Side-chain swaps in a minibinder against malonyl CoA-acyl carrier protein transacylase

The target is malonyl CoA-acyl carrier protein transacylase from Pseudomonadota: MQAMIFPGQGAQKAGMGGELFDLPDYAAIEAQADALLGYSLRDACQDAHKLADTRYTQPCLYMVNALHGLRALREGAAPAFLAGHSLGEYNALHAAGAFDLMTGLRLVQRRGELMAQASGGAMAAVLGLEAGRIIELMMANGLDAVDIGNYNAPTQTVVSGPRDEIERALPLFEAAGAGACVRLAVSGAFHSRMMHEAARAYAGFLDGFAFSPLRLPVMSNVTGTFYPAQAPSAVIASLLVRQIVRPVLWVKCVQGLLRSGATSFVEAGPGNVLTRLVAQIRAAAPADERAAVT

The starting design is an 81-residue minibinder: MEEIRKALRRDLRHVIAEHFYLAFDQGNDEVFFGNLSPENPIAREMLEQAEDVIDEHPEVSREEARRMQRQVERQVQRLFE

The two are predicted to dock like this:
């Protein structure tokens, strides 16, 4: 069975979308999308400075991911499961029928606006240590204000929190044997308690929306499990609000897909970052689970 | 001299890891698999910054510093496998 996976912030790059913007499906909505956003989405996807700003990143990547997914379906992709990483979960929910493409664009535009308002935060990728060791080090060193933002792979974990706390943490991880710590070029501490005000405002915004039942299983980044079968609109809204302040449980999402019978993965978006993370998660799995890969 | 070598290795690791992570995020397989060409913008920037780091440690010969750089490149690459 096939899983379709949608990347999040980090995957964007100038030139993304390319010929996908020439698809008749996009021509039908381009003017409407640009009117909603107040700018040319096609032009924004060519502008590296705009793509570094989460206010532009989220709508642009959402649409480019959606066009990648549409093309894959036209070329014979037949996903049994859907998952997205952070922003990409909106693509998975759209593909499952929770909302139409333009509604999703409105949702991620507001998400990007609210998340961009936070200040004083930082994020860093910790490579070569397991998450349990990172958490142990944070507890032992009084880093109580730092959160895990992402569990991306068995030895790739993103920490998120106040800038001075993140800067204090990195030398401690390096001294404990982290192969590298990489400061991320982001304006805020996404997926941390510092997003509380953004999440509160977003909850108010989502009160104006009704989400349809899912037609395909979707992984929740918050729970690391599928959305409930026939999930009520309020459950979908609640999980999307919580996602802003909670870790992205990507390892658990991928492990859940593999246990449910996913044998192939189609990445619908620019680049191949999720495909590479899936490979790392598979390589760390028990031998019988690795042998299911073809 | 040992402390100078440690500082050079650390500074090279910082530069290299930053650029390999960017390449990983963007699906830039040439940098990610160590095919470092000046025509690749990520690889060019990494190589320029690594040269600047080497220049700041003149106590280490360029031959030794470039061997260290290649060792660090292989070590960092393995973090993404």
């Amino acid at each position: 069975m096939q899983a379709m996976i949608f990347p999040g912030q980090g995957a964007q790059k100038a030139g993304m979308g390319g010929e996908l913007f020439d698809l008749p499906d996009y021509a039908a909505i381009e003017a409407q999308a640009d009117a909603l956003l107040g700018y040319s989405l096609r032009d924004a996807c060519q502008d590296a400075h705009k793509l570094a700003d989460t206010r532009y990143t989220q709508p642009c990547l959402y649409m480019v991911n959606a066009l990648h997914g549409l093309r894959a379906l036209r070329e014979g992709a037949a996903p049994a499961f859907l998952a997205g990483h952070s922003l990409g979960e909106y693509n998975a929910l759209h593909a499952a029928g929770a909302f139409d493409l333009m509604t999703g664009l409105r949702l991620v535009q507001r998400r990007g606006e609210l998340m961009a308002q936070a200040s004083g935060g930082a994020m860093a990728a910790v490579l070569g240590l397991e998450a349990g060791r990172i958490i142990e080090l944070m507890m032992a060193n009084g880093l109580d204000a730092v959160d895990i933002g992402n569990y991306n792979a068995p030895t790739q974990t993103v920490v998120s929190g106040p800038r001075d706390e993140i800067e204090r943490a990195l030398p401690l991880f390096e001294a404990a044997g982290a192969g590298a710590c990489v400061r991320l070029a982001v304006s805020g501490a996404f997926h941390s308690r510092m997003m509380h005000e953004a999440a509160r405002a977003y909850a108010g915004f989502l009160d104006g929306f009704a989400f349809s039942p899912l037609r395909l299983p979707v992984m929740s980044n918050v729970t690391g499990t599928f959305y409930p079968a026939q999930a009520p609109s309020a459950v979908i809204a609640s999980l999307l609000v919580r996602q802003i302040v909670r870790p992205v449980l990507w390892v658990k999402c991928v492990q859940g897909l593999l246990r449910s019978g996913a044998t192939s993965f189609v990445e619908a978006g620019p680049g191949n970052v999720l495909t590479r993370l899936v490979a790392q998660i598979r390589a760390a799995a028990p031998a019988d689970e690795r042998a299911a890969v073809t | 001299m040992e402390e100078i070598r440690k500082a050079l290795r650390r500074d090279l690791r910082h530069v290299i890891a930053e650029h390999f992570y960017l390449a990983f995020d963007q699906g830039n397989d040439e940098v990610f698999f160590g095919n470092l060409s000046p025509e690749n913008p990520i690889a060019r920037e990494m190589l320029e910054q690594a040269e600047d780091v080497i220049d700041e440690h003149p106590e280490v010969s360029r031959e030794e510093a470039r061997r260290m750089q290649r060792q660090v490149e292989r070590q960092v690459q393995r973090l993404f496998e």

Every structure and binding outcome here comes from computation, not experiment.

What happens with Gly27Ser, at a binder loop residue that only grazes the target's Gly271 and Asn272? Predicted affinity holds steady, and the starting design remains the current lead. Serine rests against Gly271 and hydrogen-bonds to Asn272, but binder Gln26 loses its hold on target Lys13, which may cancel the gain.

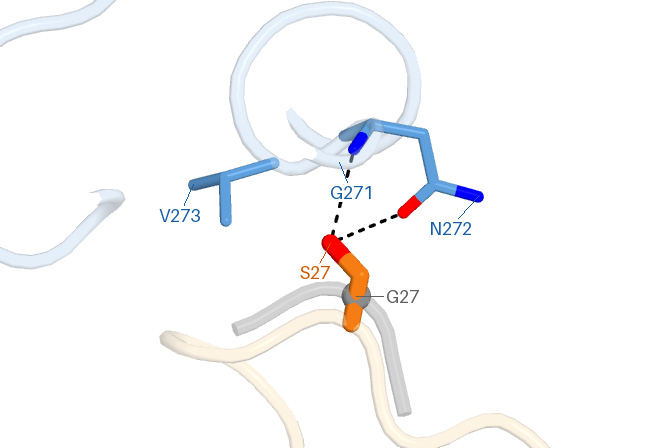
Gly27Ser beside target Gly271, Asn272 and Val273, with the old side chain gray, the new one orange and target residues blue. The close-ups each come from a single predicted structure, whose polar contacts are dashed; the text follows the consensus of the predictions, so the two can differ.

How does Tyr21Ile fare, where the tyrosine in the binder's first helix lies against target Ala125, Leu127, Val182 and Leu184? Predicted affinity falls steeply, and the swap is dropped. The candidate has no reliably modelled pose. Isoleucine is probably too short to cover this nonpolar patch as the ring does.

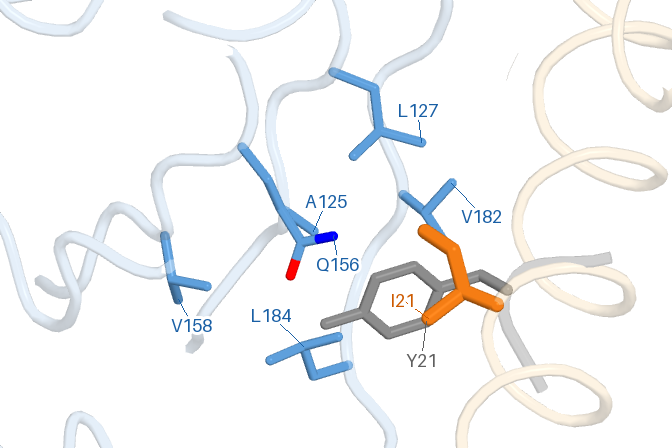
Tyr21Ile among target Ala125, Leu127, Val182 and Leu184.

What comes of Phe32Leu, in the binder's second helix, where the ring leans on target Arg276? The swap is predicted to improve binding greatly, and this candidate becomes the current lead. Leucine leans on the same arginine, so the contacts do not explain the gain. A smaller side chain may simply fit more comfortably.

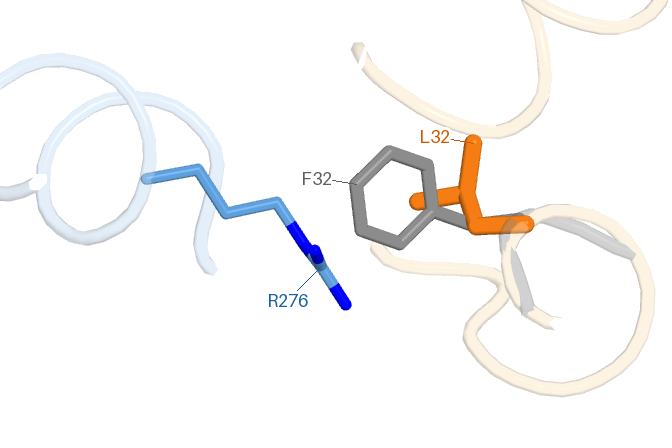
Phe32Leu next to target Arg276.

What about Phe24Leu, at a first-helix residue that nestles against Val273, Arg276 and Leu277 on a target helix? A large fall in predicted affinity follows, so phenylalanine stays. This candidate cannot be placed on the target with confidence, leaving the cause unclear, though nonpolar character alone seems insufficient here.

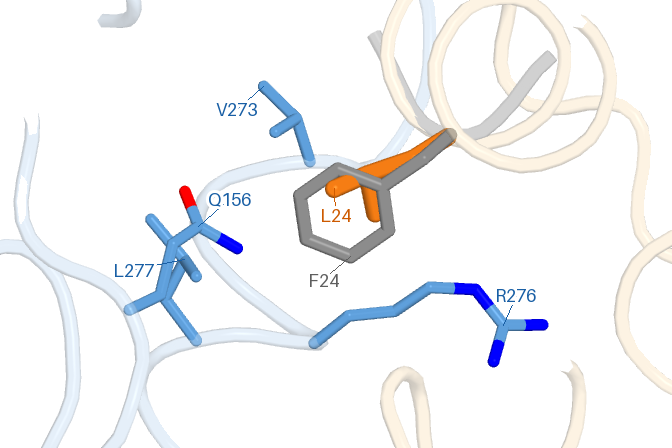
Phe24Leu with target Gln156, Val273, Arg276 and Leu277.

Does Arg10Glu matter, reversing the charge of a first-helix residue with no consistent target contact? Predicted binding is essentially unchanged, and the current lead stands. The glutamate sits near target Glu174, but any repulsion between the two acids appears too weak to count.

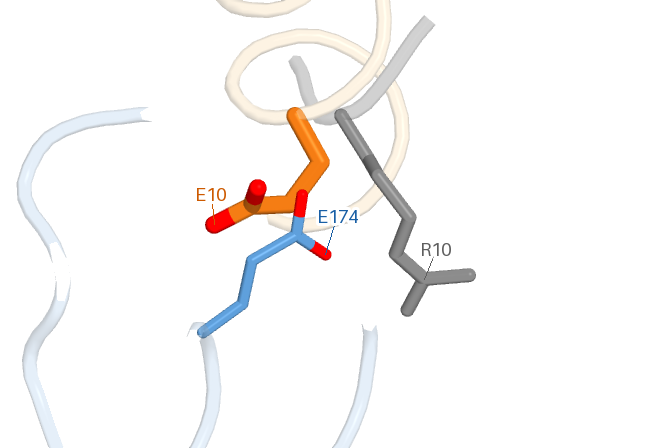
Arg10Glu near target Glu174.

What does Phe24Ala do, removing the ring that meets target Val273, Arg276 and Leu277? Predicted affinity stays about level, and the swap is not adopted. Alanine only brushes target Asn272 and Val273, while binder Leu79 gains a backbone hydrogen bond to target Gln280. That bond may offset the lost packing, though why alanine fares better than leucine is uncertain.

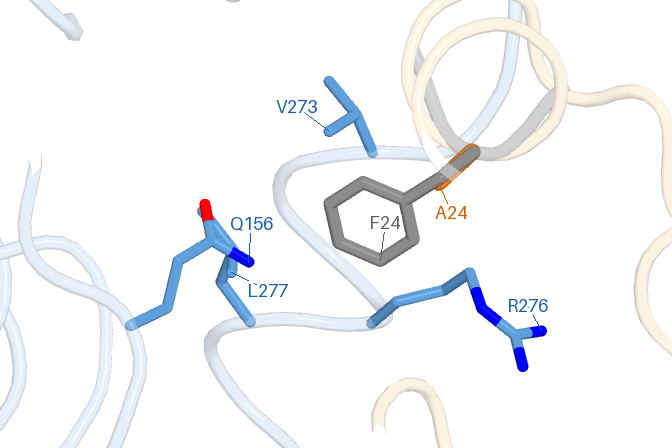
Phe24Ala with target Gln156, Val273, Arg276 and Leu277.

And Phe24Arg, which puts a positive charge where the ring touches that same target helix? It is predicted to impair binding and is set aside. Arginine still reaches target Val273 and Arg276 but not Leu277, and binder Arg13 loses its hydrogen bond to the backbone of target Gly179. A charge probably sits poorly between nonpolar residues and another arginine.

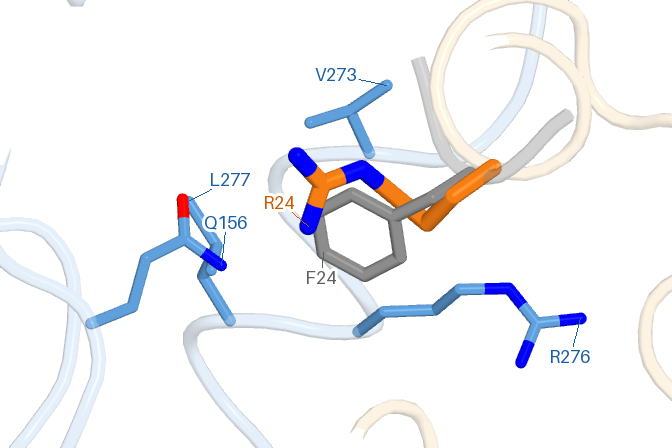
Phe24Arg with target Gln156, Val273, Arg276 and Leu277.

What follows from Asp29Pro, at a second-helix aspartate that hydrogen-bonds to target Asn272 and forms a salt bridge with target Arg276? Predicted affinity falls sharply, and aspartate is retained. Proline makes neither interaction and scarcely reaches Arg276. Losing both polar links is the likely cause, and proline may also strain the local backbone.

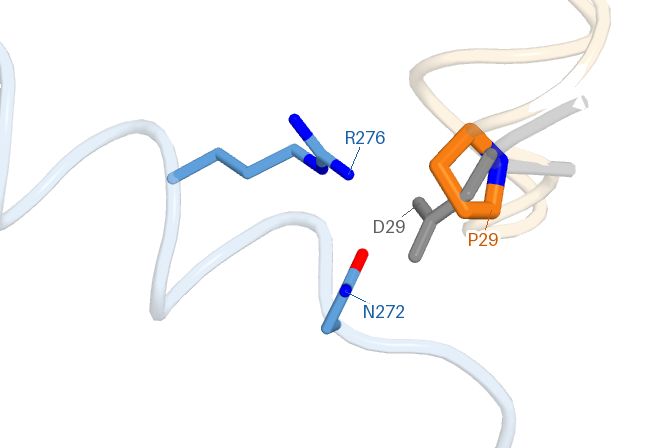
Asp29Pro beside target Asn272 and Arg276.

How does the binder respond to Gln26Asp, where the first-helix glutamine lies along target Lys13 and makes a backbone hydrogen bond to it? Predicted affinity falls, so the current lead is unchanged. The hydrogen bond survives, but the packing is gone and no salt bridge forms. Side-chain length seems to matter more here than an opposite charge.

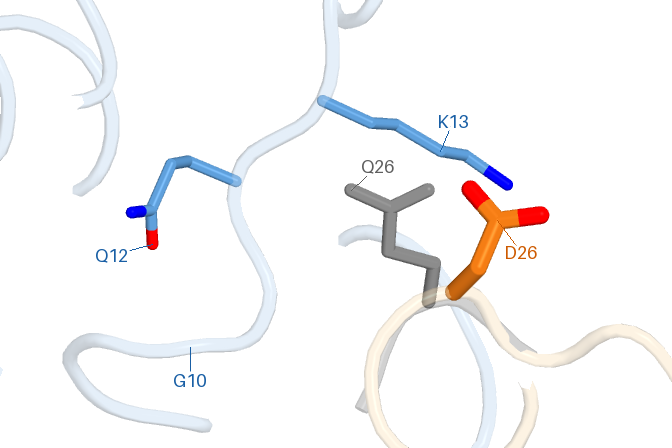
Gln26Asp near target Gly10, Gln12 and Lys13.

What is the effect of Asp25Ile, at a first-helix residue resting on Gly10 in a target loop? There is little change in predicted binding, and the swap is not kept. Isoleucine also rests on Gly10, while binder Asp29 loses its hydrogen bond to target Asn272. Any benefit at this position may be spent on that loss.

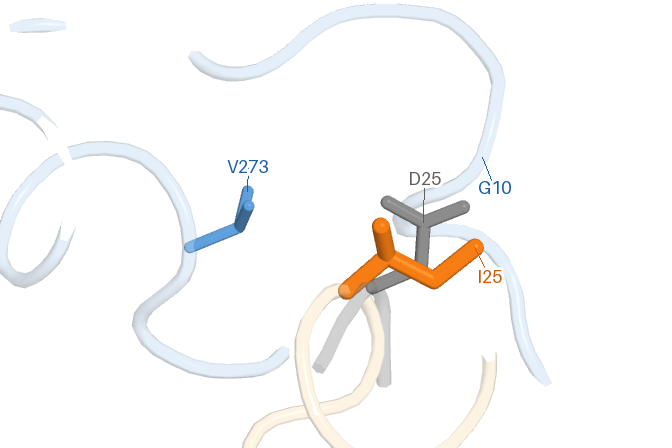
Asp25Ile beside target Gly10 and Val273.

What about Asp25Gln, replacing the same aspartate against target Gly10? Predicted affinity rises markedly, and the swap joins Phe32Leu in the current lead. Glutamine keeps the Gly10 contact and adds no other, so the reason is not evident. A neutral amide may be easier to bury than an acid while still suiting polar surroundings better than isoleucine.

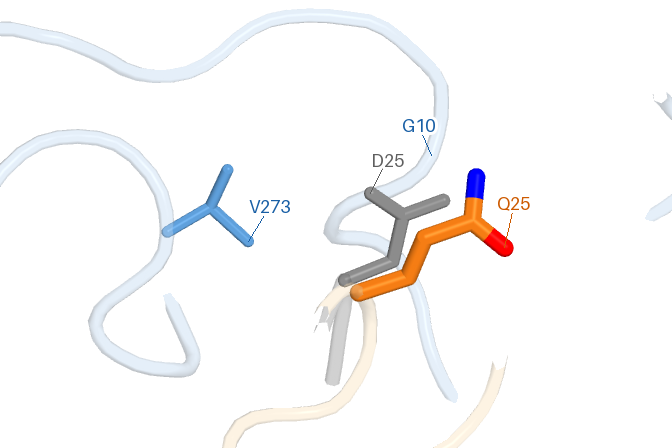
Asp25Gln beside target Gly10 and Val273.

How does Phe24Asp turn out, with an acid replacing the ring that contacts target Val273, Arg276 and Leu277? This swap is predicted to impair binding and goes no further. Aspartate forms a salt bridge and a backbone hydrogen bond with Arg276, but the nonpolar packing disappears, as does the backbone hydrogen bond from binder Glu81 to target Gln280. The new links apparently do not repay those losses.

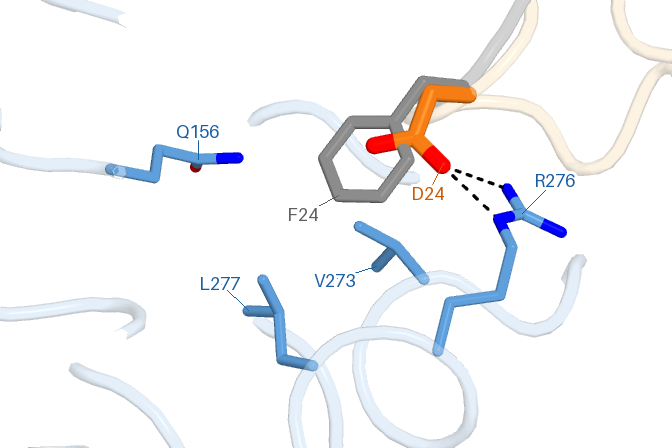
Phe24Asp with target Gln156, Val273, Arg276 and Leu277.

What of Phe24Thr, which trades the ring against those same target residues for a small, branched side chain? Predicted affinity falls, and phenylalanine remains. Threonine just skims target Asn272 and Val273. Alanine does likewise without penalty, so lost packing cannot be the whole story. The hydroxyl or the branching may carry its own cost.

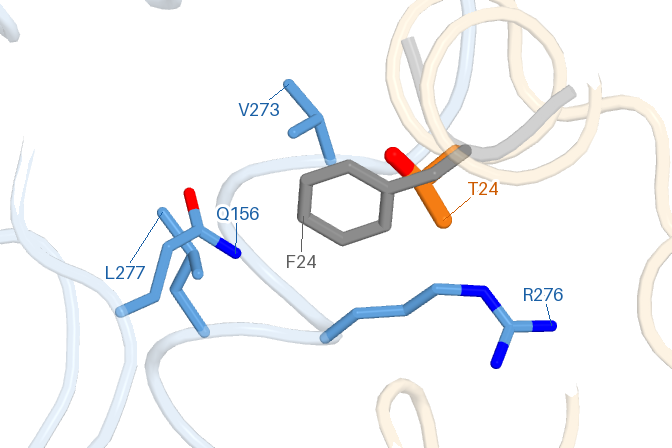
Phe24Thr with target Gln156, Val273, Arg276 and Leu277.

What happens with Phe33Asp, at a second-helix ring in only glancing contact with target Arg276? It is predicted to improve binding and is carried into the current lead. Aspartate forms a salt bridge with Arg276, probably a better use of this position than a large nonpolar group that hardly engages the target.

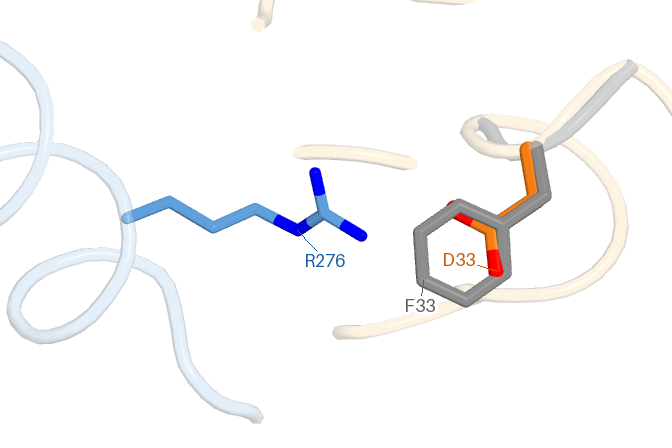
Phe33Asp next to target Arg276.

Does Glu81Lys make a difference, at the binder's C-terminal residue, which has a backbone hydrogen bond to target Gln280? Predicted affinity hardly moves, and glutamate stays. Lysine makes only faint contact with Gln280, and binder Leu79 also loses its backbone bond to that residue. These bonds therefore seem to contribute little in this design.

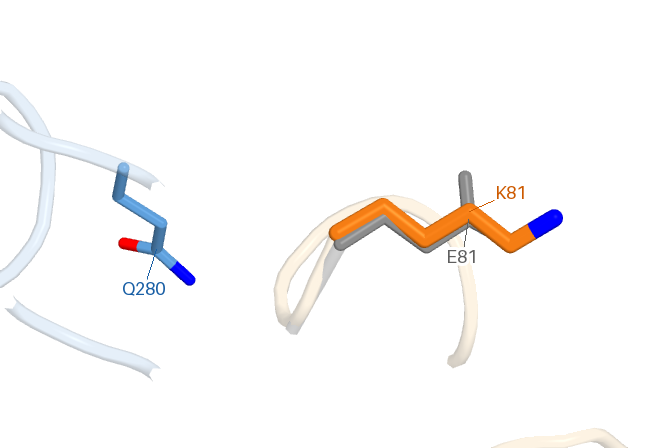
Glu81Lys near target Gln280.

How does Leu79Asn fare, where the fourth-helix leucine sits against target Leu127 and Gly179 and makes a backbone hydrogen bond to target Gln280? Predicted affinity falls, and the swap is discarded. Asparagine preserves those contacts, and binder Phe80 even gains a backbone hydrogen bond to target Arg276. The contacts do not explain the decline, but a polar amide may be a poor partner for Leu127.

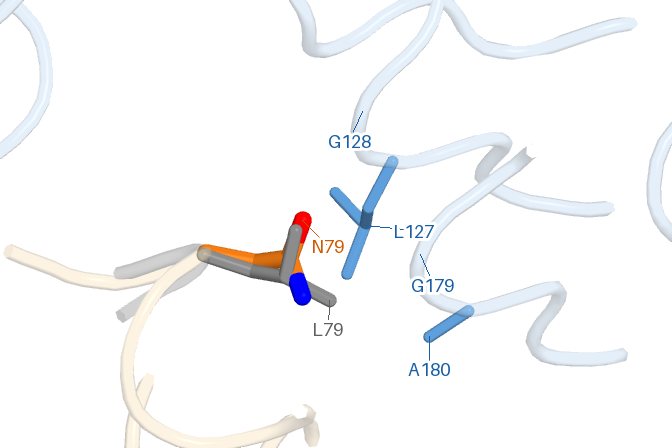
Leu79Asn among target Leu127, Gly128, Gly179 and Ala180.

Which candidate is best overall? The one combining Asp25Gln, Phe32Leu and Phe33Asp has a confidently modelled interface and is predicted to bind far better than the start: MEEIRKALRRDLRHVIAEHFYLAFQQGNDEVLDGNLSPENPIAREMLEQAEDVIDEHPEVSREEARRMQRQVERQVQRLFE

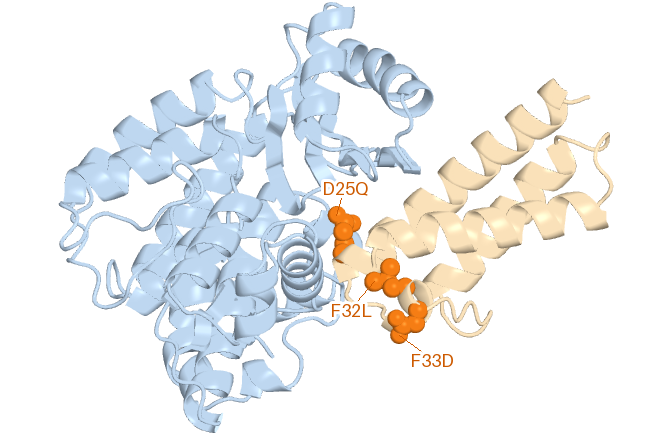
The whole final complex, with the target pale blue, the binder pale orange and the side chains changed by Asp25Gln, Phe32Leu and Phe33Asp as orange spheres.

What does this target want from a binder? The predictions favor nonpolar cover for its strands, with binder Tyr21 over target Ala125, Val182 and Leu184, and binder Leu79 and Phe80 against target Leu127. Around target Arg276, they favor acids at binder positions 29 and 33, and leucine over phenylalanine at 32. Glutamines at binder positions 25 and 26 suit the target loop bearing Gly10 and Lys13. Binder Phe24 fits against target Gln156, Val273, Arg276 and Leu277, and of the replacements tried, only alanine matches it.

On the binder, the predictions argue against isoleucine at 21, proline at 29, aspartate at 26, asparagine at 79, and leucine, threonine, arginine or aspartate at 24. They favor a new salt bridge where little packing is given up for it, and do not reward extra polar bonds that come at the expense of existing contacts.